Engineer: The target is a DUF2513 domain-containing protein from Campylobacterales: MKRDLELIRNIMIYLEENLQPSKEINSTDLPFYNENDENYQLMSEHLKLIIENGYIEVIKTPIKGFTLFSITRITTKGYDFLDALRNEKVWNQVKEKTLSVGGFTLSLLVDLGKEYIKNELFKI

The starting minibinder is: SQEEIDKEVMEGLQEIAHLAIVRFLRAGGLDIKEGEEVFEKIYEKEKKGLTPKQKEMLKELIAEHLAALDKVLRRRKAQ

In silico complex, binder last:
Amino acid sequence: MKRDLELIRNIMIYLEENLQPSKEINSTDLPFYNENDENYQLMSEHLKLIIENGYIEVIKTPIKGFTLFSITRITTKGYDFLDALRNEKVWNQVKEKTLSVGGFTLSLLVDLGKEYIKNELFKI
Amino acid sequence: SQEEIDKEVMEGLQEIAHLAIVRFLRAGGLDIKEGEEVFEKIYEKEKKGLTPKQKEMLKELIAEHLAALDKVLRRRKAQ
Repeated sequence: MKRDLELIRNIMIYLEENLQPSKEINSTDLPFYNENDENYQLMSEHLKLIIENGYIEVIKTPIKGFTLFSITRITTKGYDFLDALRNEKVWNQVKEKTLSVGGFTLSLLVDLGKEYIKNELFKI
Repeated sequence: SQEEIDKEVMEGLQEIAHLAIVRFLRAGGLDIKEGEEVFEKIYEKEKKGLTPKQKEMLKELIAEHLAALDKVLRRRKAQ
């Protein structure tokens, strides 16, 4: 499975906009797979990457052969991701930089976003 | 072997069951009785051509999926 960075970012932005205190969002309620359900498992695998990086907390309901996720909160690391990468200009610069170096982790993307923002502030 | 055939059959039925749950929840399903009706229809359709052992395996598969669905629905209702 090839990682889709746009999907990861769009999931995080959606969660920031829609997740409310004391509420949950079920993985099946996310708008990132089609009505024929073809992309649910692909979206679910990207959700696992978000969980593994510590950006969100979930309650897992395993059903033989797959897992449903109830998303309960965005973590401090998740907000760091969003703070660095929600801005479209920053995101486009980070994507261009990762293409030029041929490698990425989610933490590297966040670090590059922070660095770009820091450099823009120092241009004053 | 028969074990390999049973495994392949159950893997296909598992995919059908997963799809049913995802579609039910995506449609905003809240009522476990409606979920039970969905799985009753799956059982009636898919039992055709199954051995007695495979029919029992399908019943167990459905029960497991309904139990998990019920947990999710209870959380959804509590919000």

Where do they meet?

Analyst: All structures and binding effects here are computed, not observed. The binder's first helix lies against target Thr28, Tyr33, Asp37, Tyr40 and the Ile63–Phe66 stretch. Its third helix and tail run across target Ile63, Thr61 and Ile59 to Lys23 and Glu24.

Engineer: Take binder swaps Leu25→Val and Ala68→Val. Leu25 packs on target Thr28, Ala68 on target Ile63. What is the predicted effect?

Analyst: Decline, a large one, with no reliable pose. Valine shortens one side chain and enlarges the other, so either fit may suffer.

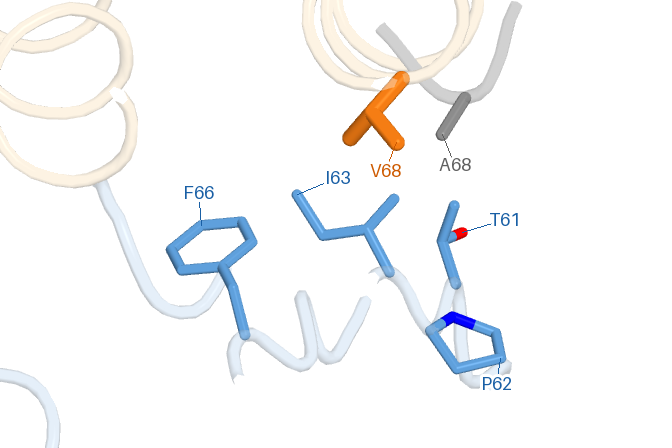
Ala68→Val near target Thr61 and Ile63, with the old side chain gray, the new orange and target residues blue. These views use one predicted model apiece and draw its polar contacts as dashes; a bond that most other predictions lack is treated as absent in the text.

Engineer: Consider Arg23→Asn, Leu25→Gln, Glu64→Asp and Arg76→Leu. On the target, Arg23 grazes Glu35 and Asn36, Leu25 meets Thr28, Glu64 brushes Lys64, and Arg76 salt-bridges Asp29. Is association disrupted?

Analyst: Yes, severely, in the prediction. No convincing complex emerges. Making a packing residue polar and removing a charge pair could both contribute.

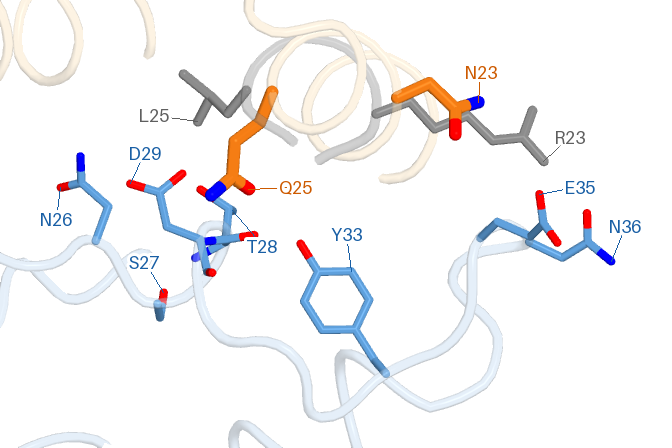
Leu25→Gln and Arg23→Asn, overlaid on the earlier pose, near target Thr28 and Glu35.

Engineer: Where do Ala68→Gly and Val72→Pro land relative to the parent sequence? The originals rest on target Ile63 and Thr61, respectively.

Analyst: Far below it, computationally, with placement uncertain. Glycine's flexibility and proline's missing backbone NH probably destabilize the third helix.

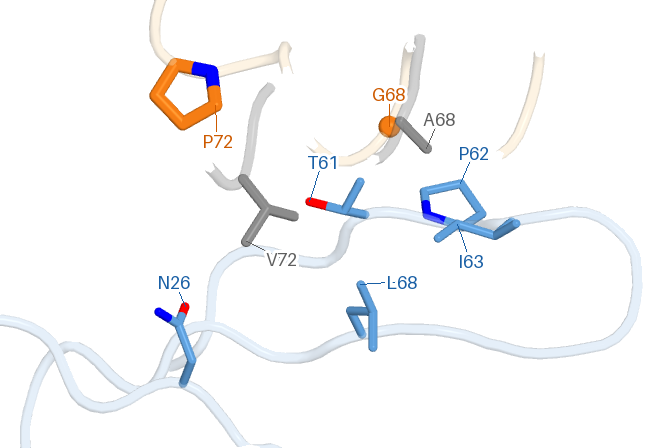
Ala68→Gly and Val72→Pro, overlaid on the earlier pose, near target Thr61 and Ile63.

Engineer: Next are Glu8→Ala, which has no steady contact, and Arg76→Lys, at the bridge to target Asp29. One word?

Analyst: Improvement, as modelled, so this becomes the parent sequence. Ala8 makes no lasting contact and Lys76 only grazes target Asn26. The contacts don't explain the gain, but the bridge appears dispensable.

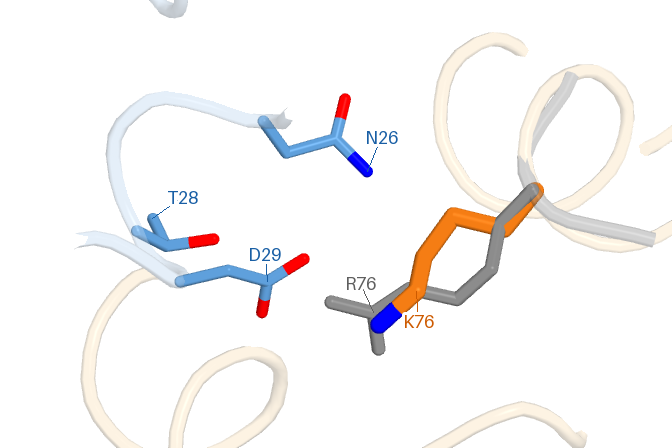
Arg76→Lys near target Asn26 and Asp29.

Engineer: His18 now packs on target Phe66, while Ile21 skims target Ile63, Phe66 and Leu68. Do His18→Arg and Ile21→Val disrupt association?

Analyst: No, predicted association is about unchanged, so neither is kept here. Arg18 salt-bridges target Asp37 and packs on Gln41 and Phe66. Val21 meets Phe66 too, and binder Leu61 reaches target Lys64, all without a clear benefit.

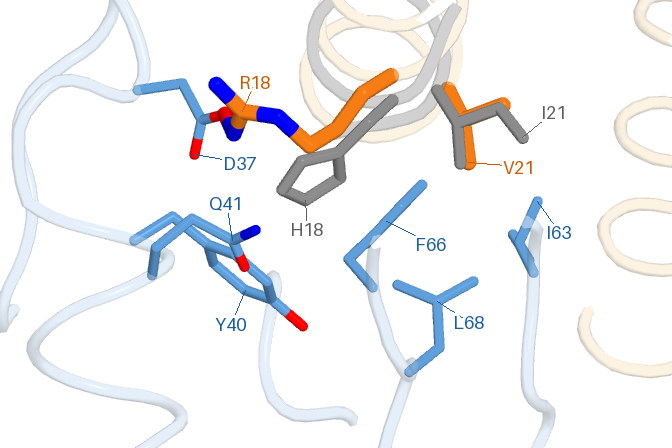
His18→Arg and Ile21→Val near target Asp37, Gln41 and Phe66.

Engineer: Glu64 and Lys76 lightly touch target Lys64 and Asn26, respectively. Where do Glu64→Gln and Lys76→His land?

Analyst: Far below the parent sequence, in the model. Both light contacts persist, but binder Gln79 loses its backbone hydrogen bond to target Lys23, suggesting a loosened tail.

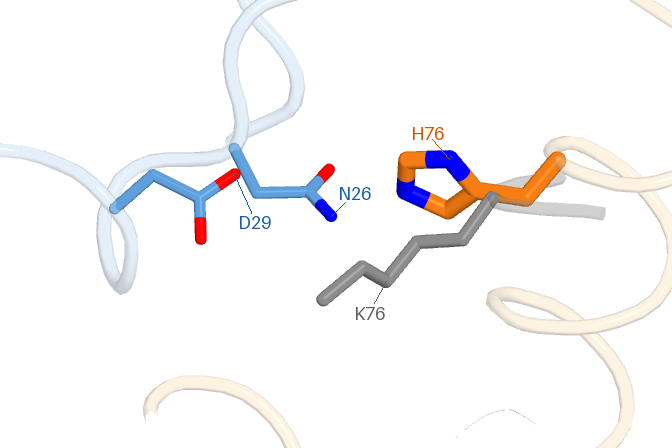
Lys76→His near target Asn26 and Asp29.

Engineer: Try Gln14→His, Ile21→Val, Leu25→Val and Val72→Leu. On the target, Gln14 contacts Lys64, Ile21 skims the Phe66 patch, Leu25 meets Thr28 and Leu68, and Val72 meets Thr61. Your verdict?

Analyst: A steep predicted decline, without a trustworthy pose. Valine at 25 again accompanies a drop, perhaps through insufficient reach, though it is not isolated.

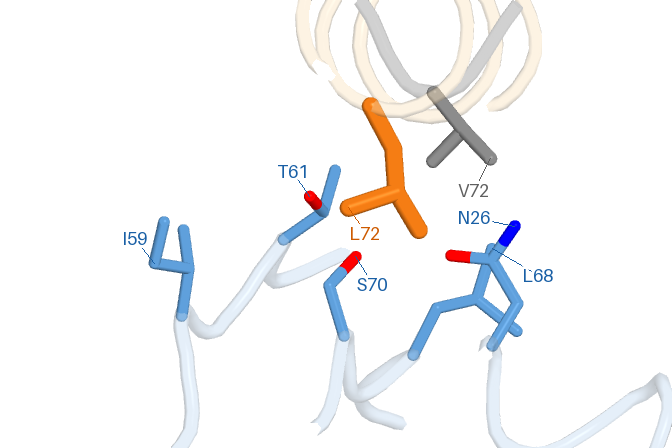
Val72→Leu, overlaid on the earlier pose, near target Thr61 and Leu68.

Engineer: Do Gln14→Ser and Lys76→His disrupt association? Gln14 lies against target Lys64, and Lys76 grazes target Asn26.

Analyst: Yes, heavily, by prediction. Short Ser14 hardly reaches Lys64. Binder Arg75 gains a hydrogen bond to target Ser70, but the tail's bond to Lys23 disappears again, making the shared His76 a suspect.

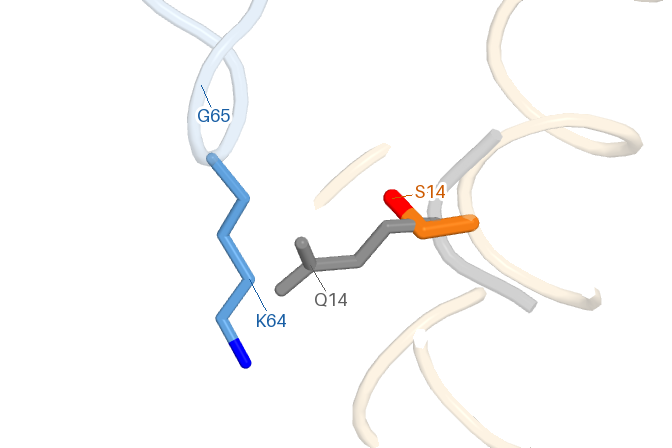
Gln14→Ser near target Lys64 and Gly65.

Engineer: Where do Glu15→Asp, Asp31→Pro, Gln54→Arg and Lys76→Arg land? Only Lys76 has even a slight contact, with target Asn26.

Analyst: Far lower, as computed, with no dependable pose. The starting binder accommodates Arg76, so the other swaps may be responsible, possibly by disturbing the fold.

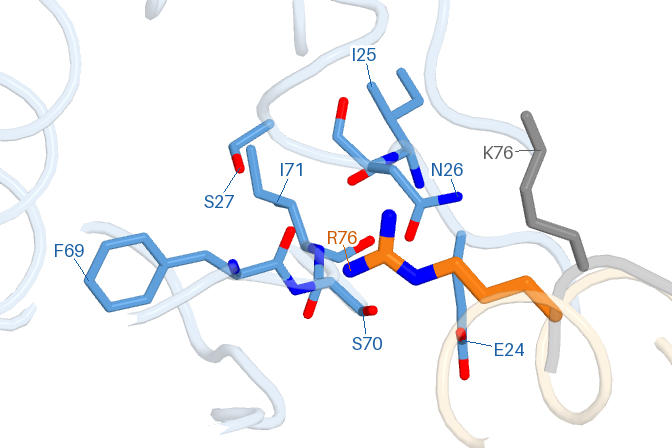
Lys76→Arg, overlaid on the earlier pose, near target Glu24 and Asn26.

Engineer: Now Gln14→Asn, His18→Tyr, Val22→Asn and Gln79→Tyr. On the target, Gln14 touches Lys64, His18 touches Phe66, Val22 nestles among Thr28, Tyr33, Asp37 and Tyr40, and Gln79 hydrogen-bonds Lys23 and Glu24. In a word?

Analyst: Decline, and the model makes it large, leaving the pose unresolved. Burying polar Asn22 beside aromatic rings is one plausible cost.

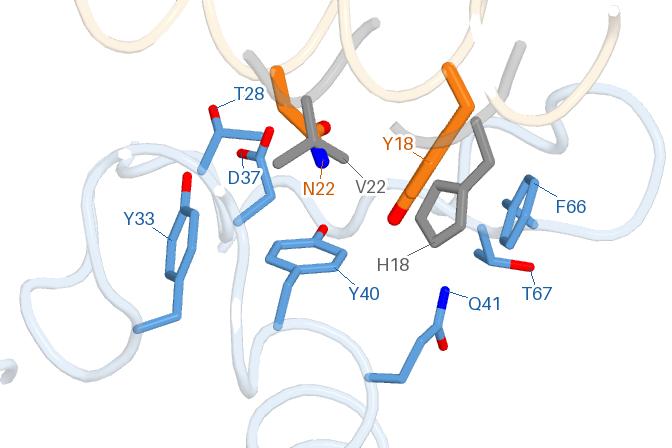
His18→Tyr and Val22→Asn near target Tyr33, Tyr40 and Phe66.

Engineer: Leu25 covers target Thr28 and Leu68, and Val72 covers target Thr61. Are Leu25→Asn and Val72→Ser disruptive?

Analyst: Yes, predicted association falls sharply. Asn25 retains only Thr28, and Ser72 merely brushes Leu68. A new salt bridge from binder Glu64 to target Lys64 apparently cannot offset the lost nonpolar packing.

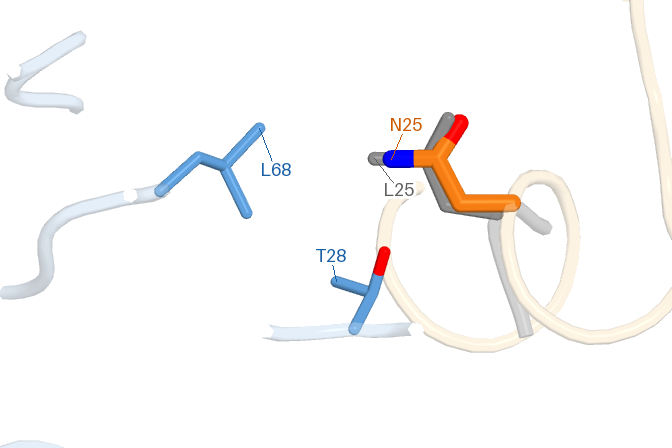
Leu25→Asn near target Thr28 and Leu68.

Engineer: His18 packs on target Phe66, and Leu19 on target Asp37. Where do His18→Arg and Leu19→Arg land?

Analyst: Above the parent sequence in the prediction, and both carry forward. Arg18 packs on target Gln41 and Phe66, Arg19 salt-bridges target Glu38, and binder Leu61 meets target Lys64. Positive charge probably suits this acidic patch, although the earlier Arg18 design shows no gain.

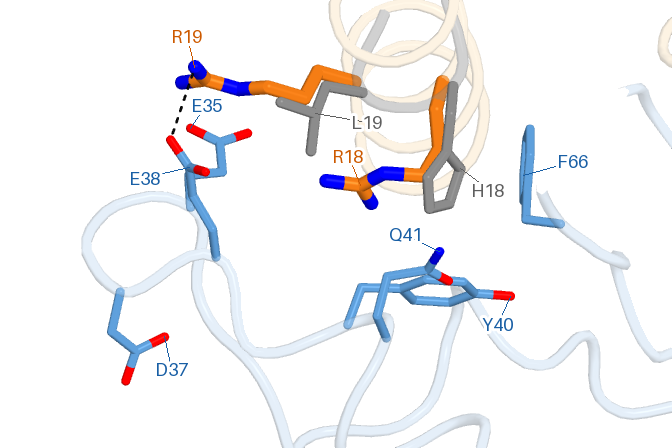
His18→Arg and Leu19→Arg near target Asp37, Glu38 and Phe66.

Engineer: Take Glu11→Leu, Ile21→Val, Gly35→Leu and Lys47→Ser. Ile21 grazes target Ile63 and Leu68, and the others lack steady contacts. One word?

Analyst: Improvement, computationally, giving a new parent sequence. Val21 packs on target Phe66, while the other new residues stay off the interface. Binder Gln14 reaches target Gly65, and binder Arg19 and His65 hydrogen-bond the backbones of target Asn36 and Lys64. Leu35 might steady the second helix, but no swap earns individual credit.

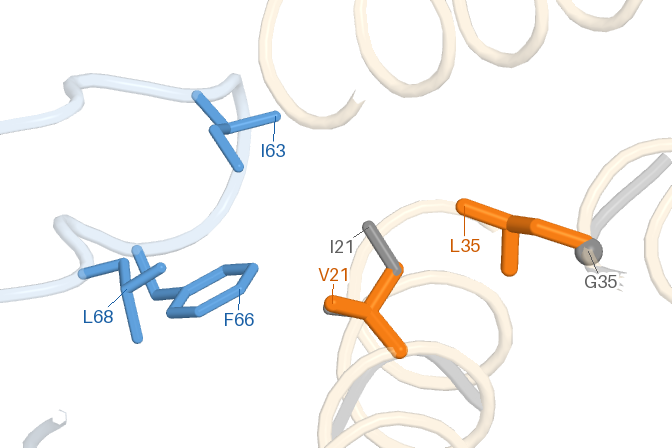
Ile21→Val and Gly35→Leu, with target Ile63, Phe66 and Leu68.

Engineer: Arg18 now bridges to target Asp37 and packs on Gln41 and Phe66, while Glu64 brushes target Lys64. Do Arg18→Thr and Glu64→Trp disrupt association?

Analyst: Yes, greatly, as modelled. Thr18 keeps Phe66 and hydrogen-bonds target Lys64's backbone, and Trp64 packs on that lysine. But the salt bridge goes, and binder Arg19 leaves target Asn36 and Asp37, likely weakening that whole edge.

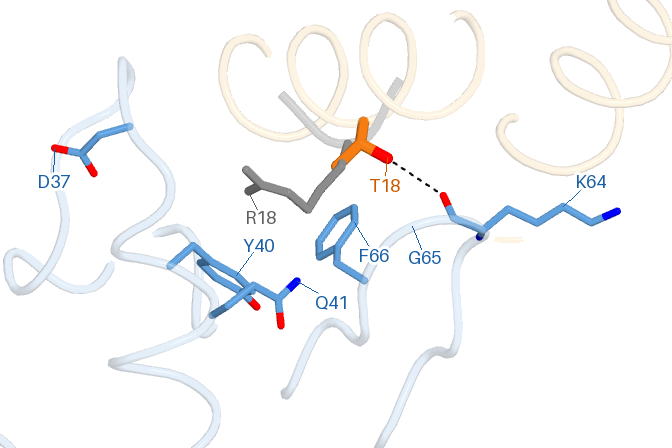
Arg18→Thr near target Asp37, Lys64 and Phe66.

Engineer: Where do Glu15→Asp and Lys77→Ala land? Glu15 just reaches target Gln41, and Lys77 has no steady partner.

Analyst: Below the parent sequence, by prediction. Neither replacement holds a contact. Binder Arg18 loses target Gln41, and binder Val22 loses target Thr28 and Tyr40. Aspartate, a poorer helix former, may unsettle the first helix.

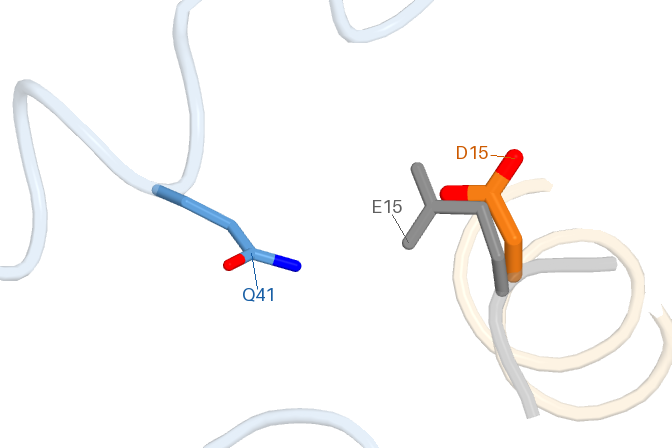
Glu15→Asp near target Gln41.

Engineer: And Phe39→Leu with Ala68→Gly? Phe39 is off the interface, and Ala68 rests on target Ile63.

Analyst: Decline, the model says. Leu39 stays off the interface, Gly68 only grazes target Thr61, and binder Leu25 loses target Leu68. Alanine's methyl may matter, though Leu39 could also alter internal packing.

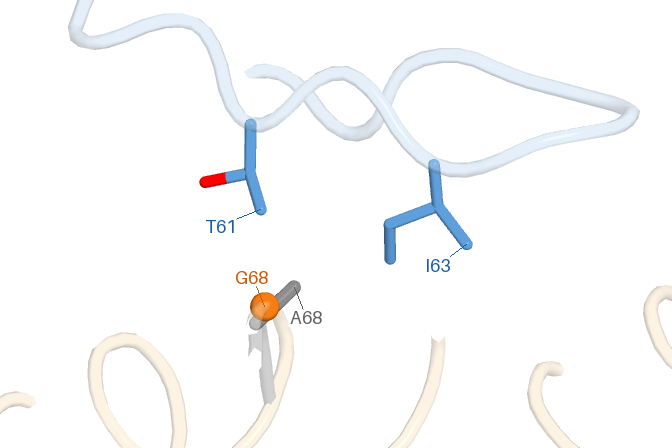
Ala68→Gly near target Thr61 and Ile63.

Engineer: Consider Glu15→Asp, Arg18→Glu, His65→Phe and Arg75→Leu. On the target, Glu15 skims Gln41, Arg18 pairs with Asp37, His65 engages Ile63 and Lys64, and Arg75 contacts Glu24, Ile59 and Ser70. Is association disrupted?

Analyst: Yes, the predicted loss is large. Asp15 and Leu75 disengage, Glu18 keeps only Phe66, and Phe65 packs but cannot make histidine's hydrogen bond. Losing both arginines' salt bridges probably outweighs new ones from binder Arg26 and Glu64 to target Glu35 and Lys64.

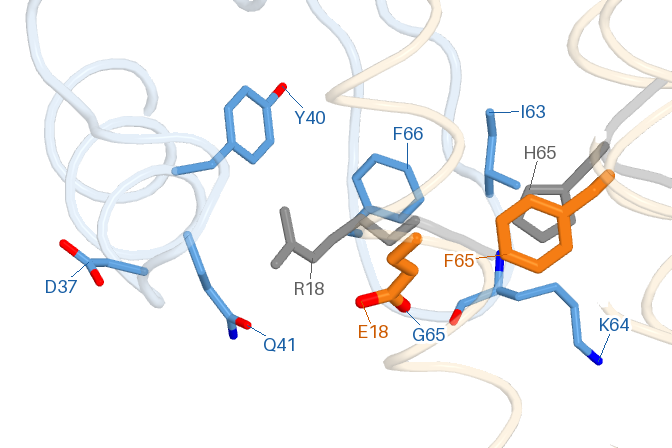
Arg18→Glu and His65→Phe near target Asp37, Lys64 and Phe66.

Engineer: Leu61 packs on target Lys64, and Leu69 on target Ile63. Where do Leu61→Ile and Leu69→Ile land?

Analyst: On par computationally, so the parent sequence stays. Ile69 keeps Ile63, while Ile61 and binder His65 let go of Lys64. New contacts from binder Glu64 and Gln79 to target Lys64 and Glu24 may compensate.

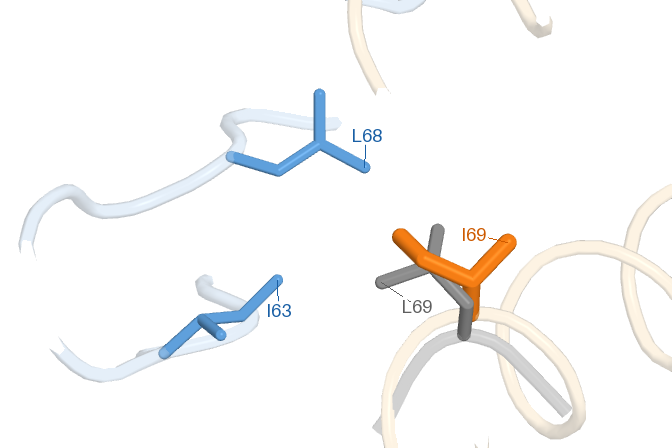
Leu69→Ile near target Ile63 and Leu68.

Engineer: Glu15 skims target Gln41, and Leu25 spans target Thr28 and Leu68. A verdict on Glu15→Tyr with Leu25→His?

Analyst: Decline, predicted to be large. Tyr15 hydrogen-bonds target Asn36's backbone and packs on Asp37, but binder Arg19 loses its bond to Asn36. His25 keeps Thr28 without Leu68, suggesting again that leucine fits better.

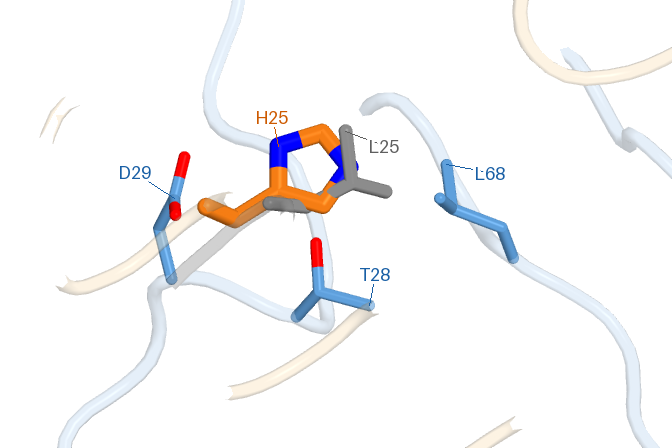
Leu25→His near target Thr28 and Leu68.

Engineer: Which design is best overall?

Analyst: The one combining Glu8→Ala, Glu11→Leu, His18→Arg, Leu19→Arg, Ile21→Val, Gly35→Leu, Lys47→Ser and Arg76→Lys. It is predicted to bind far better than the start, with a confidently modelled interface: SQEEIDKAVMLGLQEIARRAVVRFLRAGGLDIKELEEVFEKIYEKESKGLTPKQKEMLKELIAEHLAALDKVLRRKKAQ

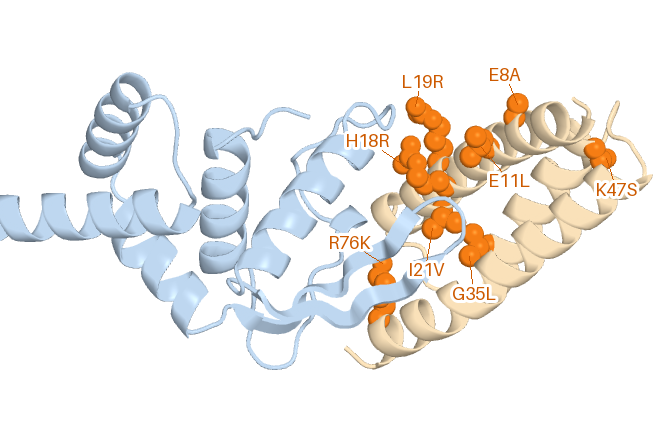
The final complex, with target pale blue, binder pale orange and changed side chains as orange spheres.

Engineer: What does this target want from a binder?

Analyst: The predictions favor a nonpolar center: binder Val21 on target Phe66, Val22 against Thr28, Tyr33 and Tyr40, Leu25 spanning Thr28 and Leu68, small Ala68 and leucine or isoleucine at 69 on Ile63, and Val72 on Thr61 and Leu68.

Around it, they favor binder Arg18 and Arg19 by target Asp37, Arg75 by Glu24, Gln14 and His65 by Lys64, and Gln79 holding Lys23 and Glu24.

They disfavor polar residues at binder positions 22, 25 and 72, shortening 14 or 25, glycine or proline in the third helix's contact face, Asp15, His76, and losing Arg18. Because these swaps come in groups, each preference remains an inference.